# Tuning a nanobody against an RlpA family protein

The target was a septal ring lytic transglycosylase RlpA family protein from Paenimyroides ceti, possibly a single domain of it.

Target sequence: MNLRYNPILLILISFIFIGCKSTQNKSKTSFKSEVFACYYHDKFNGRKTASGAKFSNHKLTAAHKTLAFGTKLRVTNVVNNKSVDVIVNDRGPFSKGLELDLSKKAFMKITDDKKHGRLKVTIEKLN

Starting nanobody, numbered sequentially along the chain: QVQLVESGGSLVQPGGSLRLSCAASGRTEDINDMGWFRQAPGKEREFVAAIDLRDGSPNYADSAKGRFTLSRDNTKNTVYLQMNSLKPDDTAVYYCAAEILDPYFGPYVKIYYWGQGTQVTVSS

Co-folded model of the target and the binder:
């Protein structure tokens, strides 16, 4: 039995912690805080959006007045902290006090009450 | 449903003026807001101006402020965009749009209608 390799010394080497920060350099930029979002009526399904895309309330999409089409947003309901990711493919809303319109699927994923027609949200750009 | 018809698009010199009209027909009593977007060649459709039909308050994109005035017909479903001091950068197809609350589905479920567009060209 030779003592050339000490098991205790090998255990001590295994405790070198490379820092456990898996910080991904995904920059998330807050775009708007505490603004309002509504959602589309189902009769809009199959109609063309301002981007030329076919609208569907079964997809995760949004309308915005100024953001480029294809912009990816994280939309967070400030009441329950639920979030959904959507892609901008349409223009609107036109009303004062509204920042965003969501597809029905996106809205219903984050609503705190199904009877609500609008939500107070925070919006982050993801791309 | 609702139909939107734009008119008034024309060729005009820089510094000139145009008045665009948008007439809404059909079930117009539920229209909450009407407004204008524009699309220049090779660009995405962008907001120009909108008016709340209940209280008449307008809002404008920065590019329109001070030069464009949005107004409405008191008795009807027509909005006007008065465009003054026109620049070559204002060249676009101008689209009328309407946002309505559908009375069958509640106060916050939105429906949008778009017109076919009217061409505005500003060149010397």

The site was largely made of loops. The target's F94 was surrounded by nanobody side chains, its Y39 to F44 stretch lay along the binder's CDR3, and its R91 met the framework. All structures and changes in binding described here were computed, not measured.

## 1. S57K/D102N

With S57K in CDR2 and D102N in CDR3, predicted affinity was maintained. Lysine gave up the serine's hydrogen bond to target K96, while position 102 had no lasting contact either way. That bond may therefore have been dispensable, but the starting design stayed.

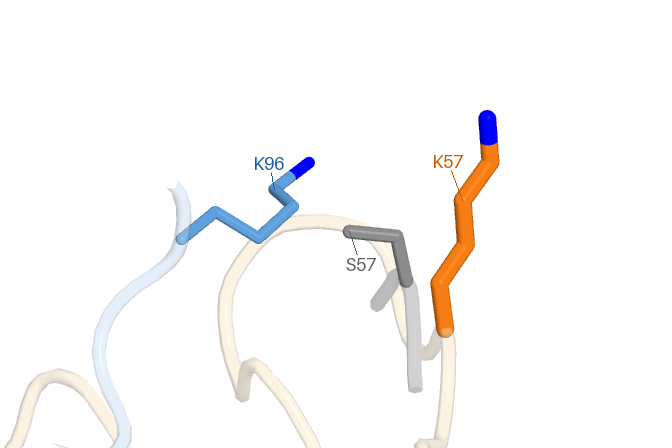
S57K near target K96, with the old side chain in gray, the new one in orange and target residues in blue. Throughout, dashed lines are the polar contacts of just the one model drawn; the text follows the consensus of the predictions, so the two can differ.

## 2. Y108R/Y113F

Scoring Y108R/Y113F, both in CDR3, suggested poorer binding. The binder's Y108 had rested against target G117, which arginine only grazed, and phenylalanine lost Y113's faint contact with target R47. The binder's K110 also lost its backbone hydrogen bond to target H41, hinting at a disturbed loop.

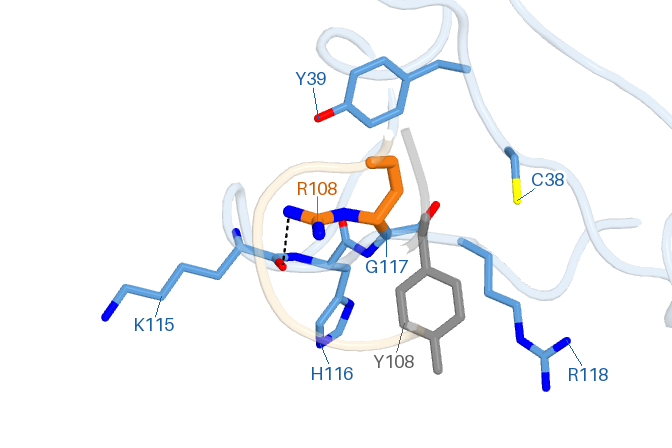
Y108R with target C38, Y39 and K115 to R118.

## 3. L101F/Y104R

Next to the starting design, the CDR3 variant L101F/Y104R was predicted to bind better. Neither original residue had held a contact. Phenylalanine now brushed target S95, arginine sat near the like-charged target K43, and the binder's W114 gained contact with target A50. These modest changes did not clearly explain the gain. Both substitutions were carried forward.

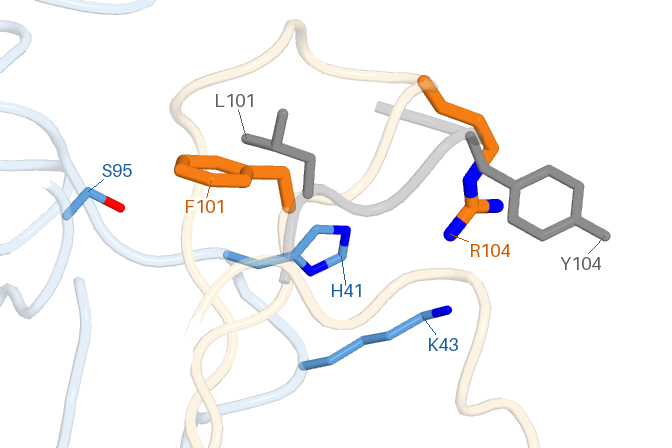
L101F/Y104R with target H41, K43 and S95.

## 4. A98M/Y113E

A98M/Y113E in CDR3 left the nanobody a weaker predicted binder than the best design so far. Glutamate replaced tyrosine's packing against target R47 with a salt bridge, while methionine, like alanine, only skimmed target F94. The binder's Y112 lost contact with F94, which may have outweighed the new charge pair.

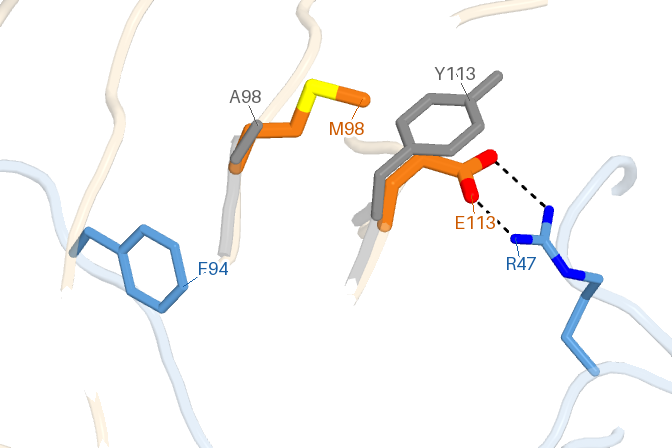
A98M/Y113E with target R47 and F94.

## 5. D33Q/A98I/Y108H

With D33Q in CDR1 and A98I/Y108H in CDR3, predicted affinity fell sharply. Glutamine stayed against target F94 and S95 but lacked aspartate's hydrogen bond to S95. Isoleucine still only grazed F94, and histidine preserved tyrosine's contacts with target C38, G117 and R118. The binder's Y112 again parted from F94, perhaps displaced by a bulkier residue 98.

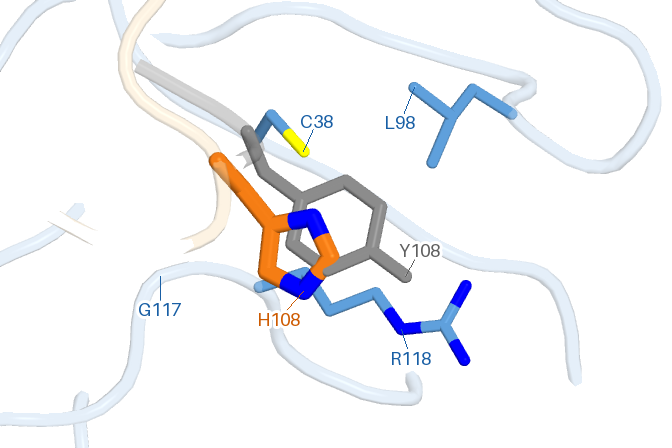
Y108H with target C38, L98, G117 and R118.

## 6. A97E/V109D/Y112Q

Scoring A97E/V109D/Y112Q in CDR3 suggested far poorer binding, and the complex could not be modelled reliably. In the binder, A97 had touched target F94, V109 had met target Y39 and H41, and Y112 had nestled among target Y40, F44 and F94. Charged and polar replacements probably suited these aromatic surroundings badly.

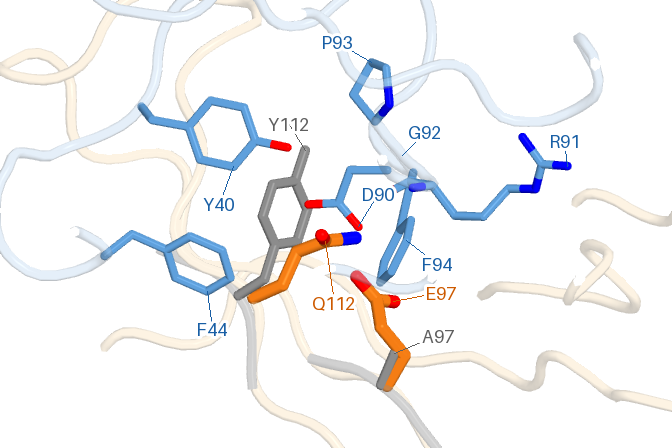
A97E/Y112Q laid onto the earlier design's pose, with target Y40, F44 and D90 to F94.

## 7. E99Y/D102Q/Y108F

Against the best design so far, the CDR3 variant E99Y/D102Q/Y108F was predicted to bind far worse. Tyrosine touched target F94 and S95 but lost glutamate's hydrogen bonds to their backbone and the S95 side chain, a plausible cost. Position 102 remained unengaged, phenylalanine kept only slight contact with target G117, and the salt bridge from binder D55 to target K96 disappeared.

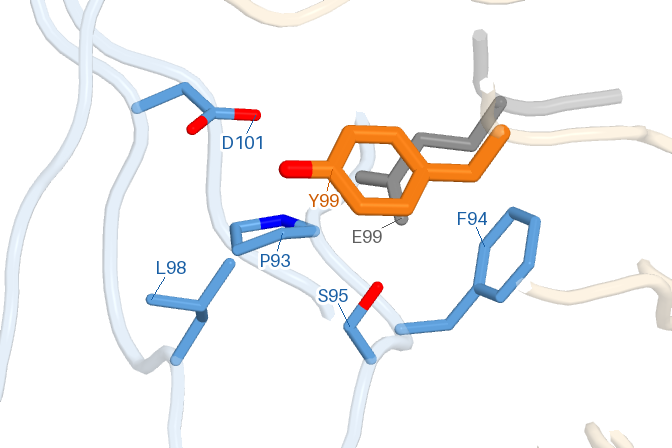
E99Y with target P93, F94, S95, L98 and D101.

## 8. S57G/Y108N

S57G in CDR2 with Y108N in CDR3 made a much weaker predicted binder. Glycine lost the hydrogen bond to target K96, and binder D55 lost its salt bridge there. Asparagine reached target G117 but no longer C38 or R118. Since design 1 had tolerated losing the serine's bond, the missing ring may have mattered more.

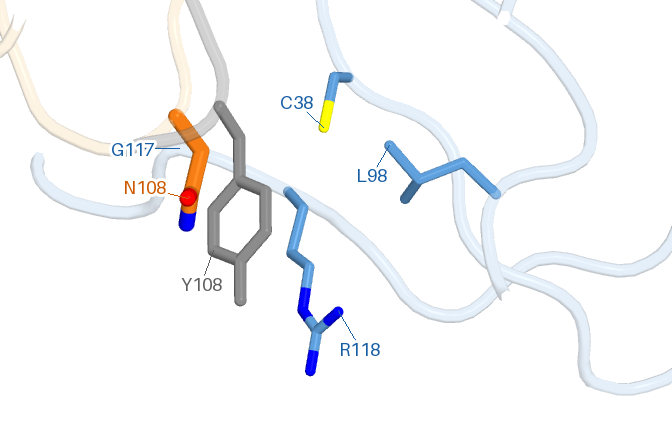
Y108N with target C38, L98, G117 and R118.

## 9. D33F/E99H

With D33F in CDR1 and E99H in CDR3, predicted affinity dropped steeply, and no dependable binding arrangement emerged. Both acidic residues had hydrogen-bonded to target S95. Rings may have crowded that loop while failing to replace those bonds.

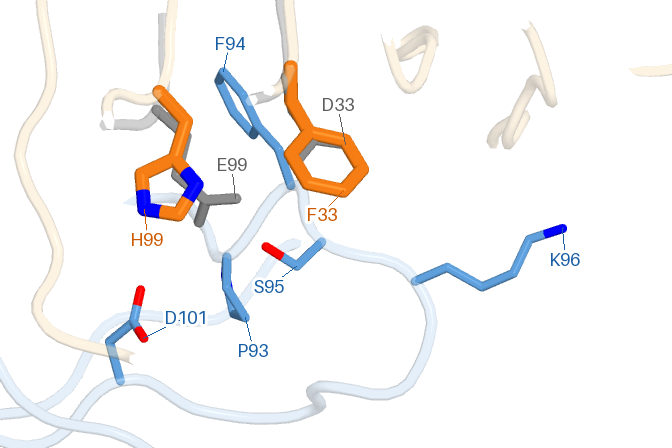
D33F/E99H with target P93 to K96 and D101.

## 10. D52G/F101Y

Scoring D52G in CDR2 with F101Y in CDR3 suggested essentially unchanged binding. Their faint contacts with target K96 and S95, respectively, vanished. So did the salt bridge from binder D55 to K96, suggesting that it contributed little alone. Neither substitution was kept.

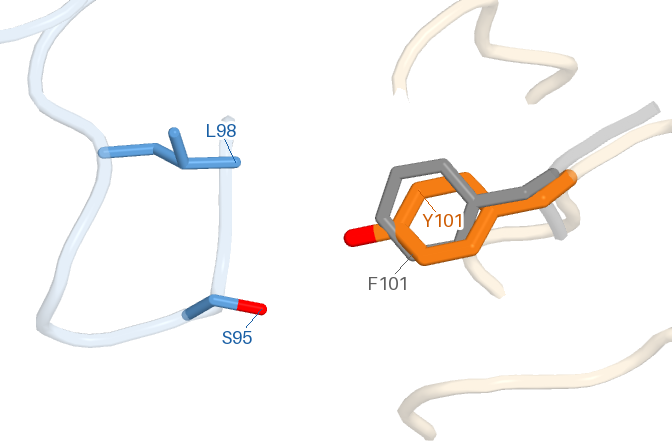
F101Y with target S95 and L98.

## 11. Y108F/Y112D

Compared with the best design so far, Y108F/Y112D in CDR3 was predicted to bind much worse. Phenylalanine retained target G117 and R118 but not C38. Aspartate kept only target F44, losing Y40, F94 and the tyrosine's hydrogen bond to target D101. A short acid probably could neither fill this aromatic pocket nor partner another acid.

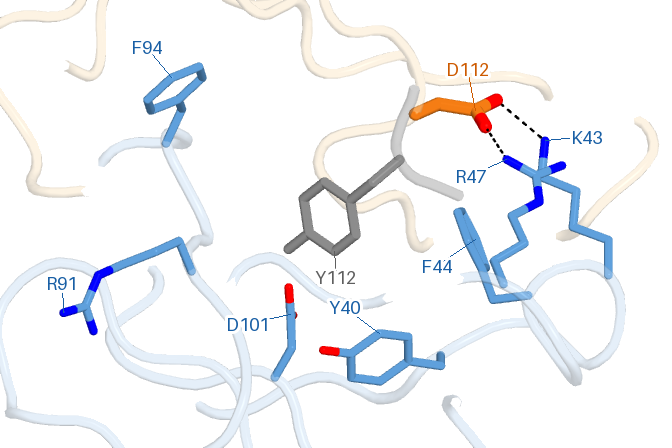
Y112D with target Y40, K43, F44, R47, R91, F94 and D101.

## 12. A98G/I111V

A98G/I111V in CDR3 left a weaker predicted binder. Valine kept isoleucine's contact with target H41 and added K43 and F44, while glycine still skimmed target F94. The contacts did not explain the decline, although glycine could have loosened the base of the loop.

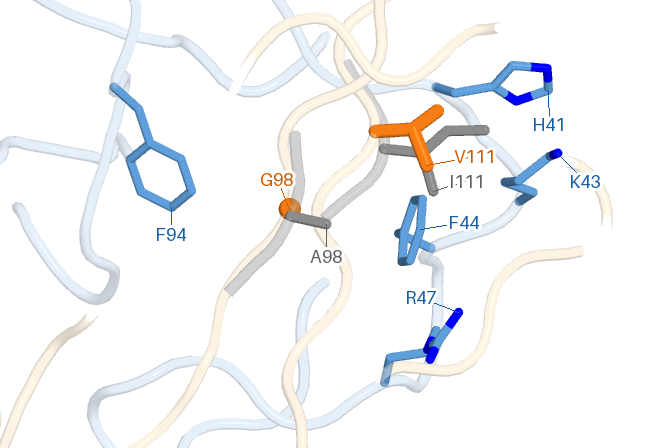
A98G/I111V with target H41, K43, F44, R47 and F94.

## 13. S57Y/I111T

With S57Y in CDR2 and I111T in CDR3, predicted affinity worsened greatly. Tyrosine lost the hydrogen bond to target K96, and threonine shifted from target H41 to K43 and F44. The neighboring binder Y112 lost target F44 and F94, a likely cost despite a new salt bridge from binder D102 to target K43.

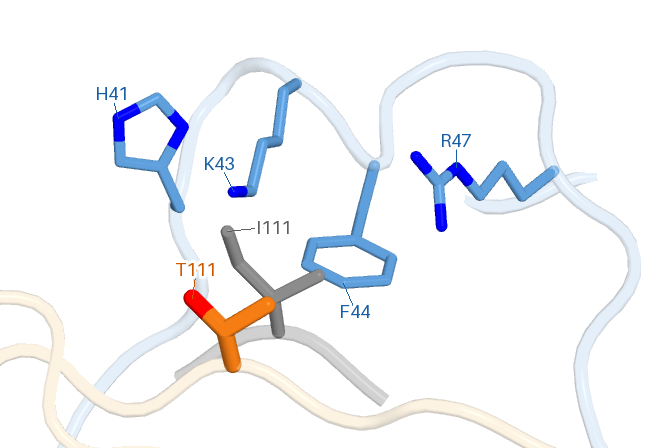
I111T with target H41, K43, F44 and R47.

## 14. D33S/D102I/P107V

Scoring D33S in CDR1 with D102I/P107V in CDR3 suggested better binding. Serine stayed against target F94 without aspartate's hydrogen bond to S95. Previously unengaged positions found partners: isoleucine met target H41, and valine met target H116 and G117. This nonpolar packing may have outweighed the contacts that binder F105 and Y108 lost with H41 and G117, respectively. All three substitutions were carried forward.

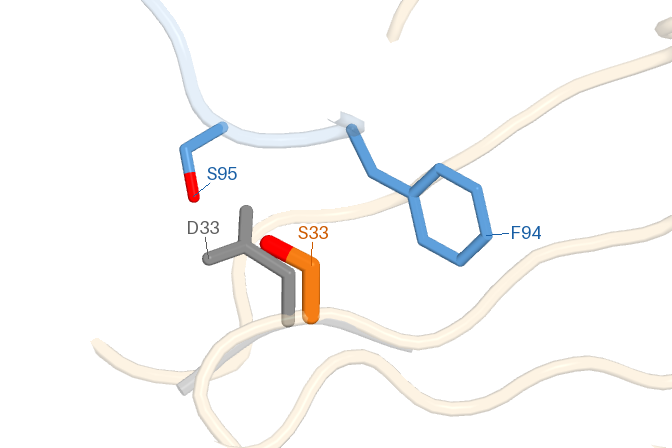
D33S with target F94 and S95.

## 15. D55L/S57Q

Beside this new best design, the CDR2 variant D55L/S57Q was predicted to bind worse. Leucine removed the salt bridge to target K96, and glutamine did not reproduce serine's hydrogen bond to it. Each loss had been tolerated separately in designs 10 and 1, so the lysine may have needed some polar partner.

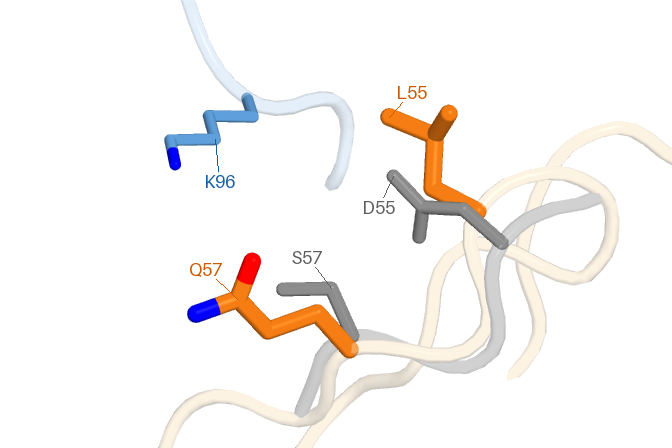
D55L/S57Q with target K96.

## 16. M34V/Y108F

M34V in CDR1 with Y108F in CDR3 made a stronger predicted binder. Valine brushed target F94, which methionine had not, and phenylalanine grazed target G117 just as tyrosine had. The contacts offered little explanation. Both substitutions were kept, and the result suggested that Y108F had not been the main problem in designs 7 and 11.

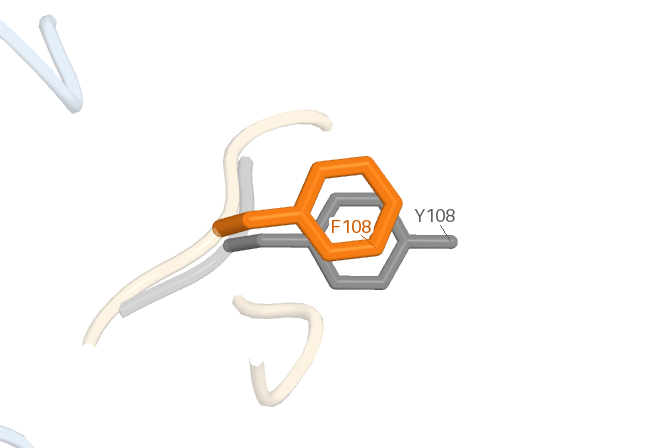
Y108F, with no target residue close enough to be drawn.

## 17. I100L/V107W

With I100L/V107W in CDR3, predicted affinity improved. Position 100 stayed off the target, while tryptophan extended valine's contacts with target H116 and G117 to R118. Its broad ring plausibly covered that loop better. Binder F101 also settled against target S95, and binder I111 traded target F44 and R47 for H41. Both substitutions were kept.

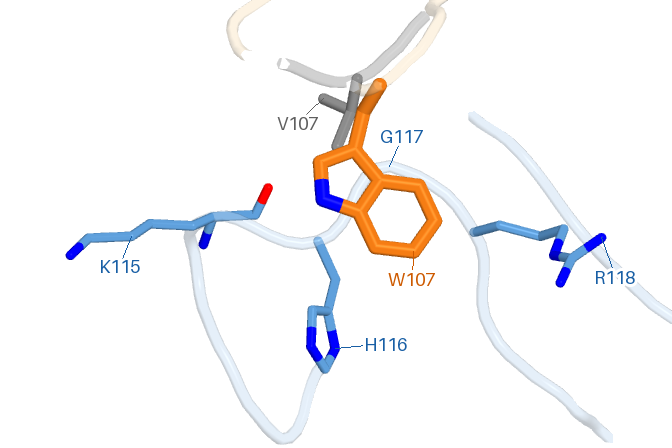
V107W with target K115 to R118.

## What the predictions favor

Design 17 was the best overall, carrying D33S/M34V/I100L/L101F/D102I/Y104R/V107W/Y108F, with position 107 having begun as proline. It was predicted to bind far better than the start, through a confidently modelled interface.

Final sequence: QVQLVESGGSLVQPGGSLRLSCAASGRTEDINSVGWFRQAPGKEREFVAAIDLRDGSPNYADSAKGRFTLSRDNTKNTVYLQMNSLKPDDTAVYYCAAELFIPRFGWFVKIYYWGQGTQVTVSS

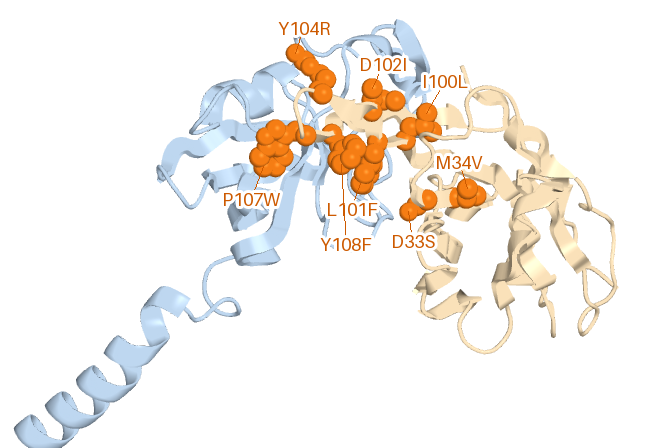
The final complex, with the target in pale blue, the binder in pale orange and side chains that differ from the start as orange spheres.

Because substitutions came in groups, preferences at single positions remained inferences. The predictions favored a core with tyrosine at binder position 112, filling the pocket of target Y40, F44 and F94 and hydrogen-bonding to target D101. They also favored glutamate at 99 for bonding to target F94 and S95, alanine at 97 and 98, and hydrophobic V109 and I111 against target H41.

Around this core, they favored a small residue at binder position 33, isoleucine at 102, a broad ring at 107 and a polar partner for target K96 at 55 or 57. Other contacts came from residues never varied: binder K110 paired with the backbone of target Y39 and H41, and framework F37, E44, R45 and W114 gathered around target R91.

The changes to avoid, by these predictions, were charged or small polar residues in the aromatic core, rings at binder position 99, and new salt bridges gained at the expense of Y112's packing against target F94.